The binder covers an exposed strand on a Uma2 family endonuclease from Streptomycetaceae, along with a helix near the target's N-terminus and a second helix beside the strand. All binding outcomes here are predictions, drawn from complexes that are themselves modeled rather than measured.

Target sequence: MRTGPFLCSAPGGGVRSYDARVEILDGEIIVQAGPMMLHDLPGRKLVRETPEPFEAWNGRRVLIGEEDKPRPDAVVIRARDWSDGMRDVPSSIVLAVFEVVSGGWVAVRRDYEDKRGKYQDAGIPVYVIIDPRIGEWLVLRLEGGKYEESDRGLFGEPIRLPEPLGYTVPTLSYHRYPAGS

The starting minibinder has 93 residues: DDDDDDDDDDDDDEVEFEINKPEKEEIVRKLNKIMKKNGLTILKVKIKENKKENIARLRITYVEAGSSKPKVLRFKFLSPEALMAFYNALKNQ

Co-folded model of the target and the binder:
Amino acid sequence: MRTGPFLCSAPGGGVRSYDARVEILDGEIIVQAGPMMLHDLPGRKLVRETPEPFEAWNGRRVLIGEEDKPRPDAVVIRARDWSDGMRDVPSSIVLAVFEVVSGGWVAVRRDYEDKRGKYQDAGIPVYVIIDPRIGEWLVLRLEGGKYEESDRGLFGEPIRLPEPLGYTVPTLSYHRYPAGS
Amino acid sequence: DDDDDDDDDDDDDEVEFEINKPEKEEIVRKLNKIMKKNGLTILKVKIKENKKENIARLRITYVEAGSSKPKVLRFKFLSPEALMAFYNALKNQ
């Protein structure tokens, strides 16, 4: 049973950065306008540059629970862990989540606090926050059920991902948002 | 002295900057059409805006066909552009 376009199962904001984006957090349907293309640049690069045996995917809903189905900017899984017919990604196969911070303090609180807690409780090993507002990135690693800082740096410095990933992500192509964003 | 006084829940900086009266009525009318077509009956629709945080919330209380147990859909729009996208989607139905 569907309640019409408001709970549409097909993602509306795939490659079009200004389309609306939808996720579910604490049972609430969160609606965002599509971001600038600059916001989507890191996720697009991840899809192209993530090495085997890993794959990065954009715009996929992550199934944490009935009330929590976030749609992070990118997820990293092992290539062998997805199959034909899969639409959403079970949190149990997610190795890393990447969130690119949109402007505004509500978005900052969501990524640095709210989603951090949900990904942590879901057992996702690595959470990366990319912040074009300030040109910085932060890597959190799950240790003993809690996220601890593994690394941080500036755009231009490569992101060193901890185990189970163990590879680096170039950031020389990342840019800060223009003034007034 | 009880928390019941806080269930007014609509009293931050109320502003009608994105949902005027005709738009609100159209949203409710379109929601009724869509949900009835899917076997759902709306009991209540509440739309609130918070200008300080630049967000809006929509709460729909409804029942499924053959059930009297209310269910709730809760939406949070993170910007005026998100609300406009939602409104435009309703107009295209």

The binder's third strand pairs with the backbone of target Ile29 and Val31, while its helices rest against target Phe6. Each step mutates the reference, the best design so far, and is compared with it.

## Step 1: positions 34, 38 and 76

What happens with glycine in place of Ile34, glutamine in place of Asn38 and phenylalanine in place of Lys76?

Computed binding goes down, so the starting design remains the reference. Phe76, on the third strand, adds contact with target Val106 and Arg110, but Gly34 gives up the first helix's packing against target Pro5 and Phe6. Glycine also tends to destabilize helices, which may contribute. Position 38 only grazes the target with either residue.

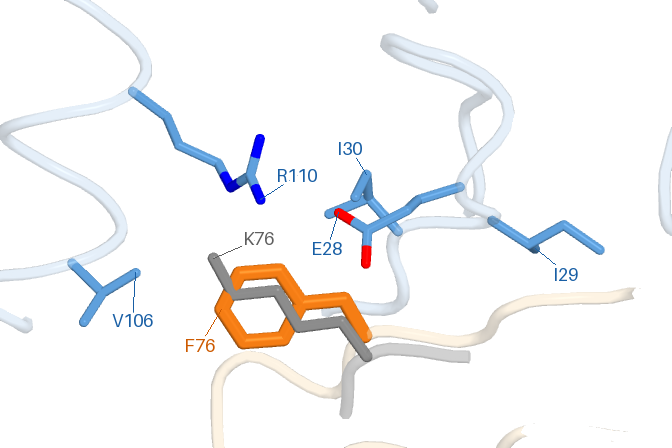
Phenylalanine in place of Lys76 near target Glu28, Ile30, Val106 and Arg110, with the old side chain gray, the new one orange and target residues blue. Only one of the repeated predictions is pictured each time, with dashes for its possible hydrogen bonds; some don't hold up in repeat predictions, and the text doesn't count them.

## Step 2: positions 53 and 77

How does the binder fare with leucine in place of Glu53 and lysine in place of Phe77?

It is expected to be a much weaker binder, and both mutations are dropped. In the reference, Glu53 lies in a loop against target Trp105, and Phe77 covers target Val31. The variant has no reliable pose, so it is only an inference that a charge suits that greasy contact poorly.

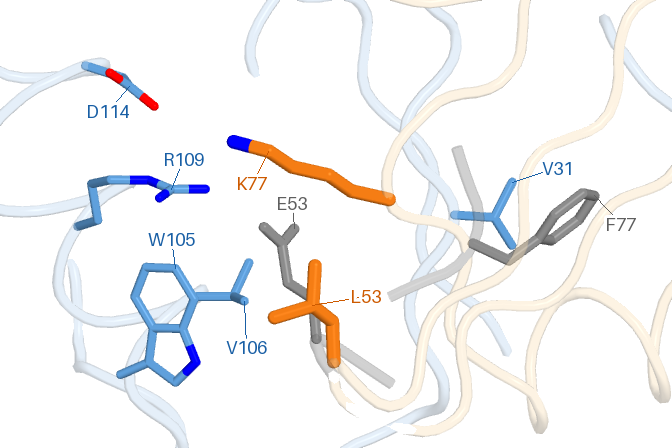
Lys77 and Leu53, laid onto the earlier pose, near target Val31 and Trp105.

## Step 3: positions 31 and 86

What comes of methionine in place of Leu31 and histidine in place of Phe86?

Computed binding is about level, and the reference stays. Both original helix residues touch target Phe6. In the shifted pose, Met31 makes no lasting contact and His86 only brushes target Val31, suggesting that this particular packing is dispensable.

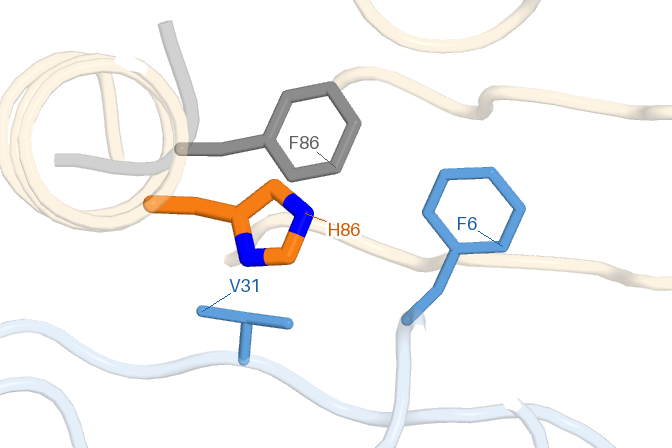
Histidine in place of Phe86, with target Phe6 and Val31.

## Step 4: positions 55 and 76

What about valine in place of Ile55 and leucine in place of Lys76?

This variant outperforms the reference in silico and replaces it. Leu76 keeps the strand pairing and the packing on target Glu28 and Ile30, while removing a positive charge near target Arg109. The binder shifts, bringing Glu53 and the second strand's Val55 against target Val106. Reduced repulsion and new packing could both help.

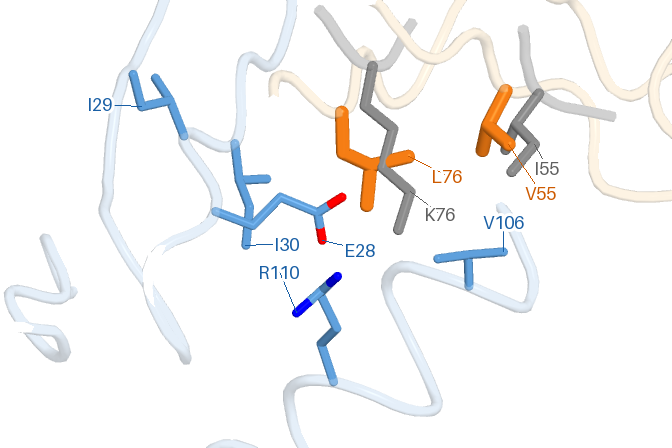
Leu76 and Val55 with target Glu28, Ile30 and Val106.

## Step 5: positions 15, 31 and 85

What follows from proline in place of Val15, isoleucine in place of Leu31 and asparagine in place of Ala85?

Computed binding hardly moves, and none is kept. Asn85, in the second helix, packs against target Tyr18 and hydrogen-bonds to the backbone of target Asp19, which alanine only skimmed. The first helix regains contact with target Phe6, partly through Ile31, but Glu53 leaves target Trp105, perhaps offsetting the gains. Position 15 stays clear of the target.

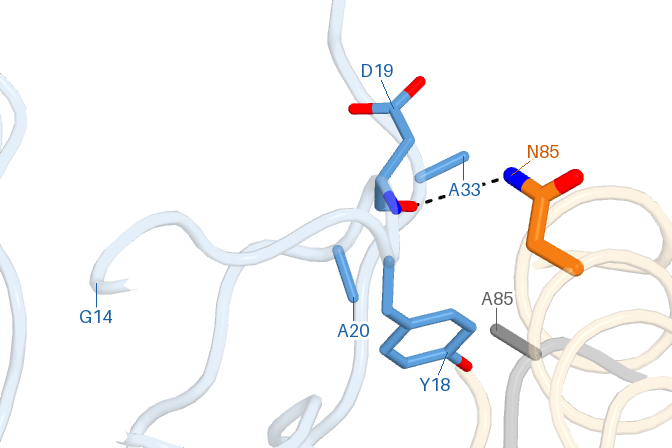
Asparagine in place of Ala85 beside target Tyr18, Asp19 and Ala20.

## Step 6: positions 53, 77 and 78

How do leucine in place of Glu53, leucine in place of Phe77 and lysine in place of Leu78 affect the design?

It underperforms badly in silico and is discarded. Lys78, just past the third strand, adds a salt bridge to target Asp111, and Leu77 still touches target Val31. Leu53 stays on target Trp105, adding a backbone hydrogen bond, but positions 53 and 55 both lose target Val106. That loss, or the smaller side chain at 77, may outweigh the new bonds.

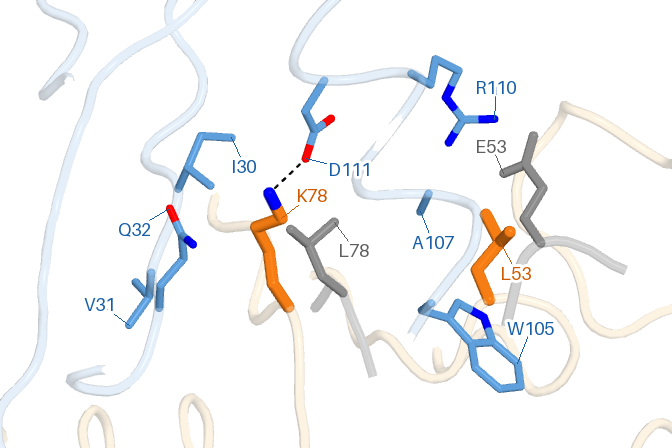
Lys78 and Leu53 with target Ile30, Gln32, Trp105 and Asp111.

## Step 7: positions 53, 75 and 89

What is the effect of asparagine in place of Glu53, aspartate in place of Phe75 and glutamine in place of Ala89?

Computed binding falls sharply, leaving the reference unchanged. No trustworthy pose emerges. Phe75 had packed on target Ile29, and burying a carboxylate there would plausibly be costly, though the other mutations may share the blame.

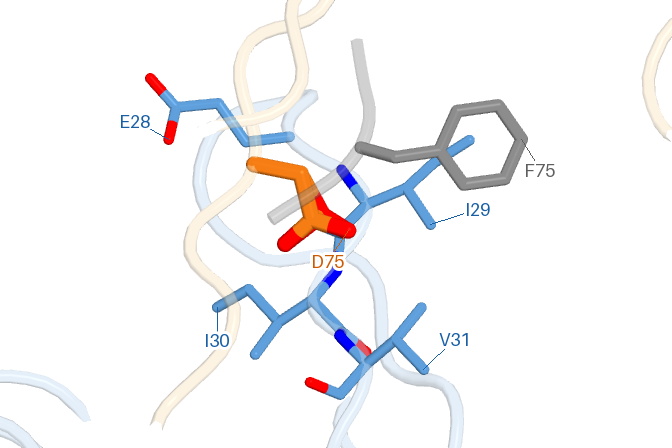
Aspartate in place of Phe75, with target Glu28 through Val31.

## Step 8: positions 53, 55 and 75

Where do aspartate in place of Glu53, isoleucine in place of Val55 and leucine in place of Phe75 lead?

They give what is expected to be a weaker binder, and are dropped. The shorter Asp53 keeps target Val106 but loses Trp105. Ile55 still meets target Val106, and Leu75 still meets target Ile29, now joined by binder Leu73. Reduced reach at 53 or reduced bulk at 75 could be responsible.

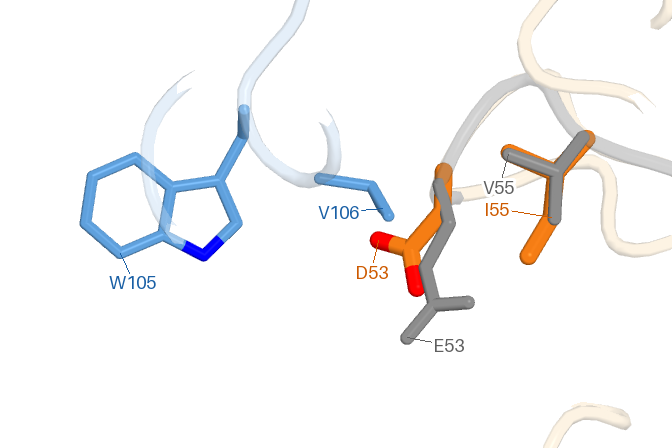
Asp53 and Ile55 beside target Trp105 and Val106.

## Step 9: positions 20 and 74

What happens with tyrosine in place of Asn20 and leucine in place of Arg74?

Computed binding declines, so the reference holds. Position 20 stays off the interface. Leu74 preserves the strand pairing but cannot make arginine's hydrogen bond to the backbone of target Asp26, a likely cost. Binder Arg57 also loses its salt bridge to target Glu28.

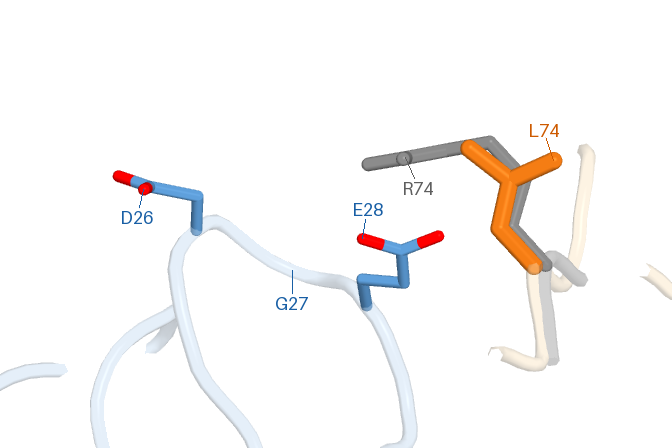
Leucine in place of Arg74 near target Asp26, Gly27 and Glu28.

## Step 10: positions 18, 40 and 51

How does the design respond to glycine in place of Glu18, glutamate in place of Leu40 and arginine in place of Lys51?

Computed binding goes up, and all three enter the new reference. Glu40, on the first strand, forms a salt bridge with target Arg2, where leucine made no stable contact. As the pose shifts, binder Met35 settles on target Phe6 and the bridge from binder Arg57 to target Glu28 opens. Glu40 is the likeliest contributor, though loop positions 18 and 51 could act indirectly.

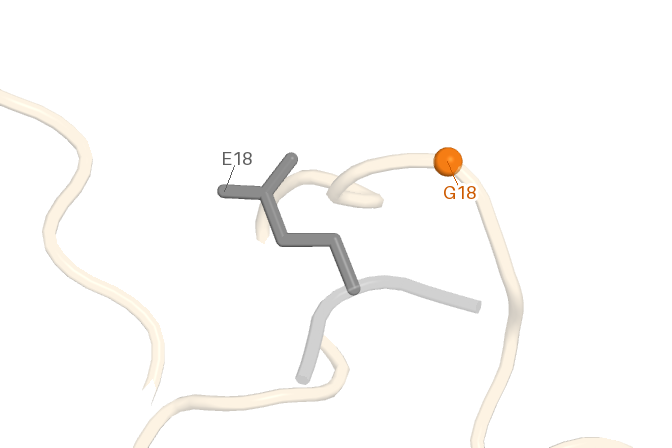
Glycine in place of Glu18, with the old binder laid onto the new pose and no target residue close enough to draw.

## Step 11: positions 71 and 75

What do glutamine in place of Lys71 and methionine in place of Phe75 bring?

The variant underperforms in silico and is set aside. Position 71 makes no persistent contact, while Met75 keeps target Ile29 and adds Leu7. The contacts don't explain the decline; a rigid ring may simply fit better than a flexible chain.

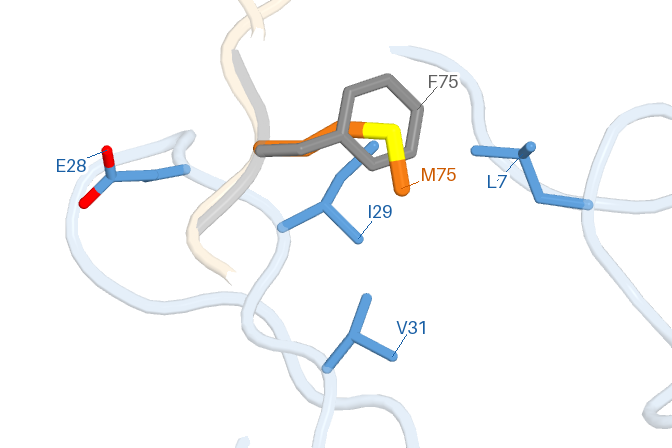
Methionine in place of Phe75 near target Leu7 and Ile29.

## Step 12: positions 62, 76 and 89

What results from glutamate in place of Tyr62, valine in place of Leu76 and isoleucine in place of Ala89?

A far weaker binder is expected, and the reference stands. The second strand loses Tyr62's hydrogen bond to target Arg2, while binder Met35 leaves target Phe6 and Glu53 leaves target Val106. Val76 retains leucine's partners and Ile89 just grazes target Tyr18, so the losses around the edges seem the likelier cause.

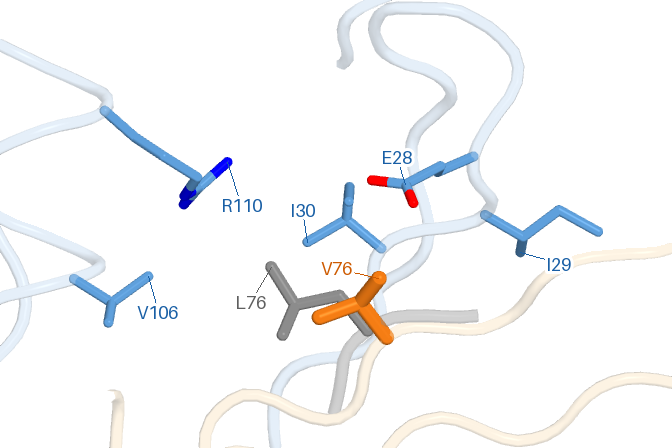
Valine in place of Leu76 near target Glu28 and Ile30.

## Step 13: positions 53 and 76

And with aspartate in place of Glu53 and glutamine in place of Leu76?

Computed binding drops, and neither is carried forward. Asp53 hydrogen-bonds to target Trp105 but loses Val106, again reaching only one of the pair. Gln76 keeps leucine's contacts, though its polar amide probably suits target Ile30 less well. Binder Arg57 regains its bridge to target Glu28, without rescuing the design.

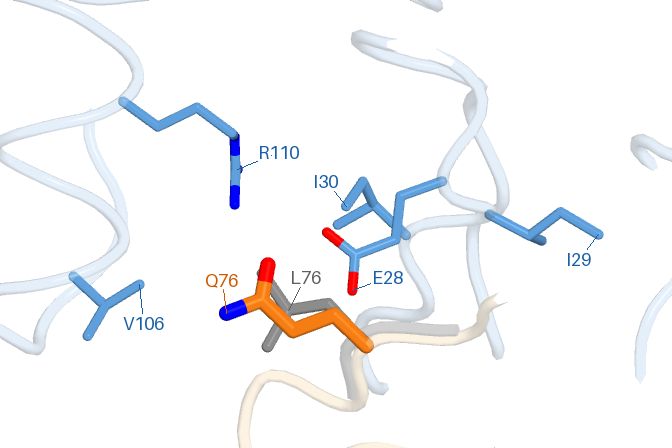
Glutamine in place of Leu76 beside target Glu28 and Ile30.

## Step 14: positions 73, 74 and 76

How does the third strand take glutamine in place of Leu73, tyrosine in place of Arg74 and tyrosine in place of Leu76?

The design underperforms by a wide margin in silico and is not kept. Gln73 gains packing and a hydrogen bond to the backbone of target Gly27, but Tyr74 loses the bond to target Asp26. Tyr76 keeps leucine's partners. The bulky rings may force the accompanying shift, which separates binder Glu40 from target Arg2 and Met35 from target Phe6.

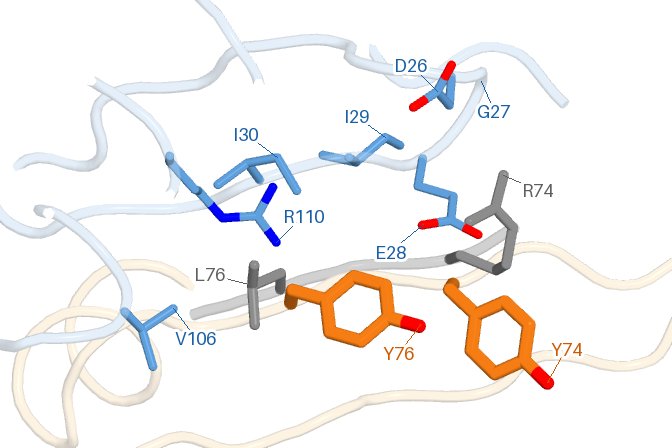
Tyr74 and Tyr76 with target Asp26, Glu28 and Ile30.

## Step 15: positions 76 and 89

What about methionine in place of Leu76 and leucine in place of Ala89?

Computed binding is essentially unchanged, so the reference stays. Met76, also nonpolar, reproduces leucine's contacts, and Leu89 reaches target Leu7 from the second helix. Salt bridges form from binder Glu53 to target Arg109 and from Arg57 to target Glu28, yet bring no clear benefit.

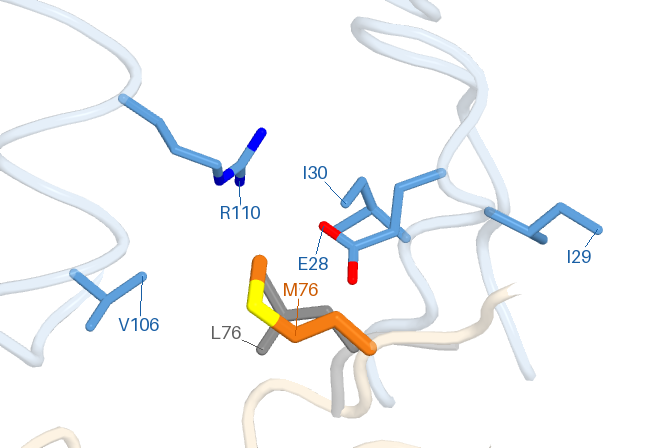
Methionine in place of Leu76 near target Glu28 and Ile30.

## What the target wants

The best design comes from step 10 and carries Gly18, Glu40, Arg51, Val55 and Leu76. It has a confidently modeled interface and is expected to be a much stronger binder than the starting design.

Its sequence: DDDDDDDDDDDDDEVEFGINKPEKEEIVRKLNKIMKKNGETILKVKIKENRKENVARLRITYVEAGSSKPKVLRFLFLSPEALMAFYNALKNQ

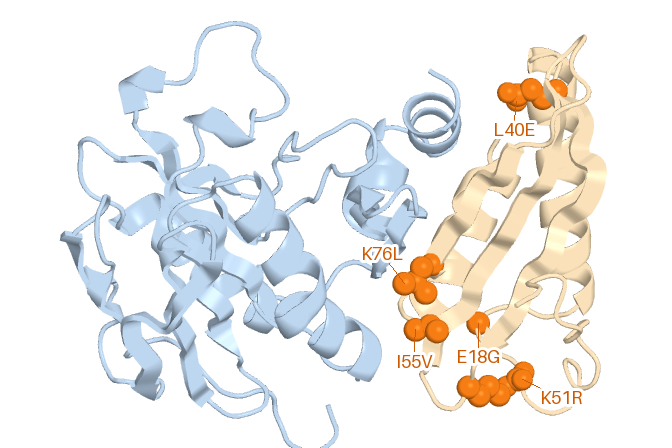
The final complex, with the target pale blue, the binder pale orange and side chains that differ from the start as orange spheres.

Because mutations came in groups, individual preferences remain inferences. The predictions favor a binder strand paired with target Ile29 and Val31, with phenylalanines at 75 and 77 covering those side chains and Leu78 against target Ile30 and Gln32. Position 76 appears to suit leucine or methionine, and 74 an arginine that reaches the backbone of target Asp26.

Around that strand, they favor Glu53 spanning target Trp105 and Val106, with Val55 alongside. Glu40 and Tyr62 offer polar partners to target Arg2, and nonpolar Ile34 and Met35 cover target Phe6.

The modeled results argue against charges at 75 or 77, aromatic or polar residues at 76, and replacing Glu53 or Arg74. Extra salt bridges do not reliably raise computed binding, especially when packing is lost elsewhere.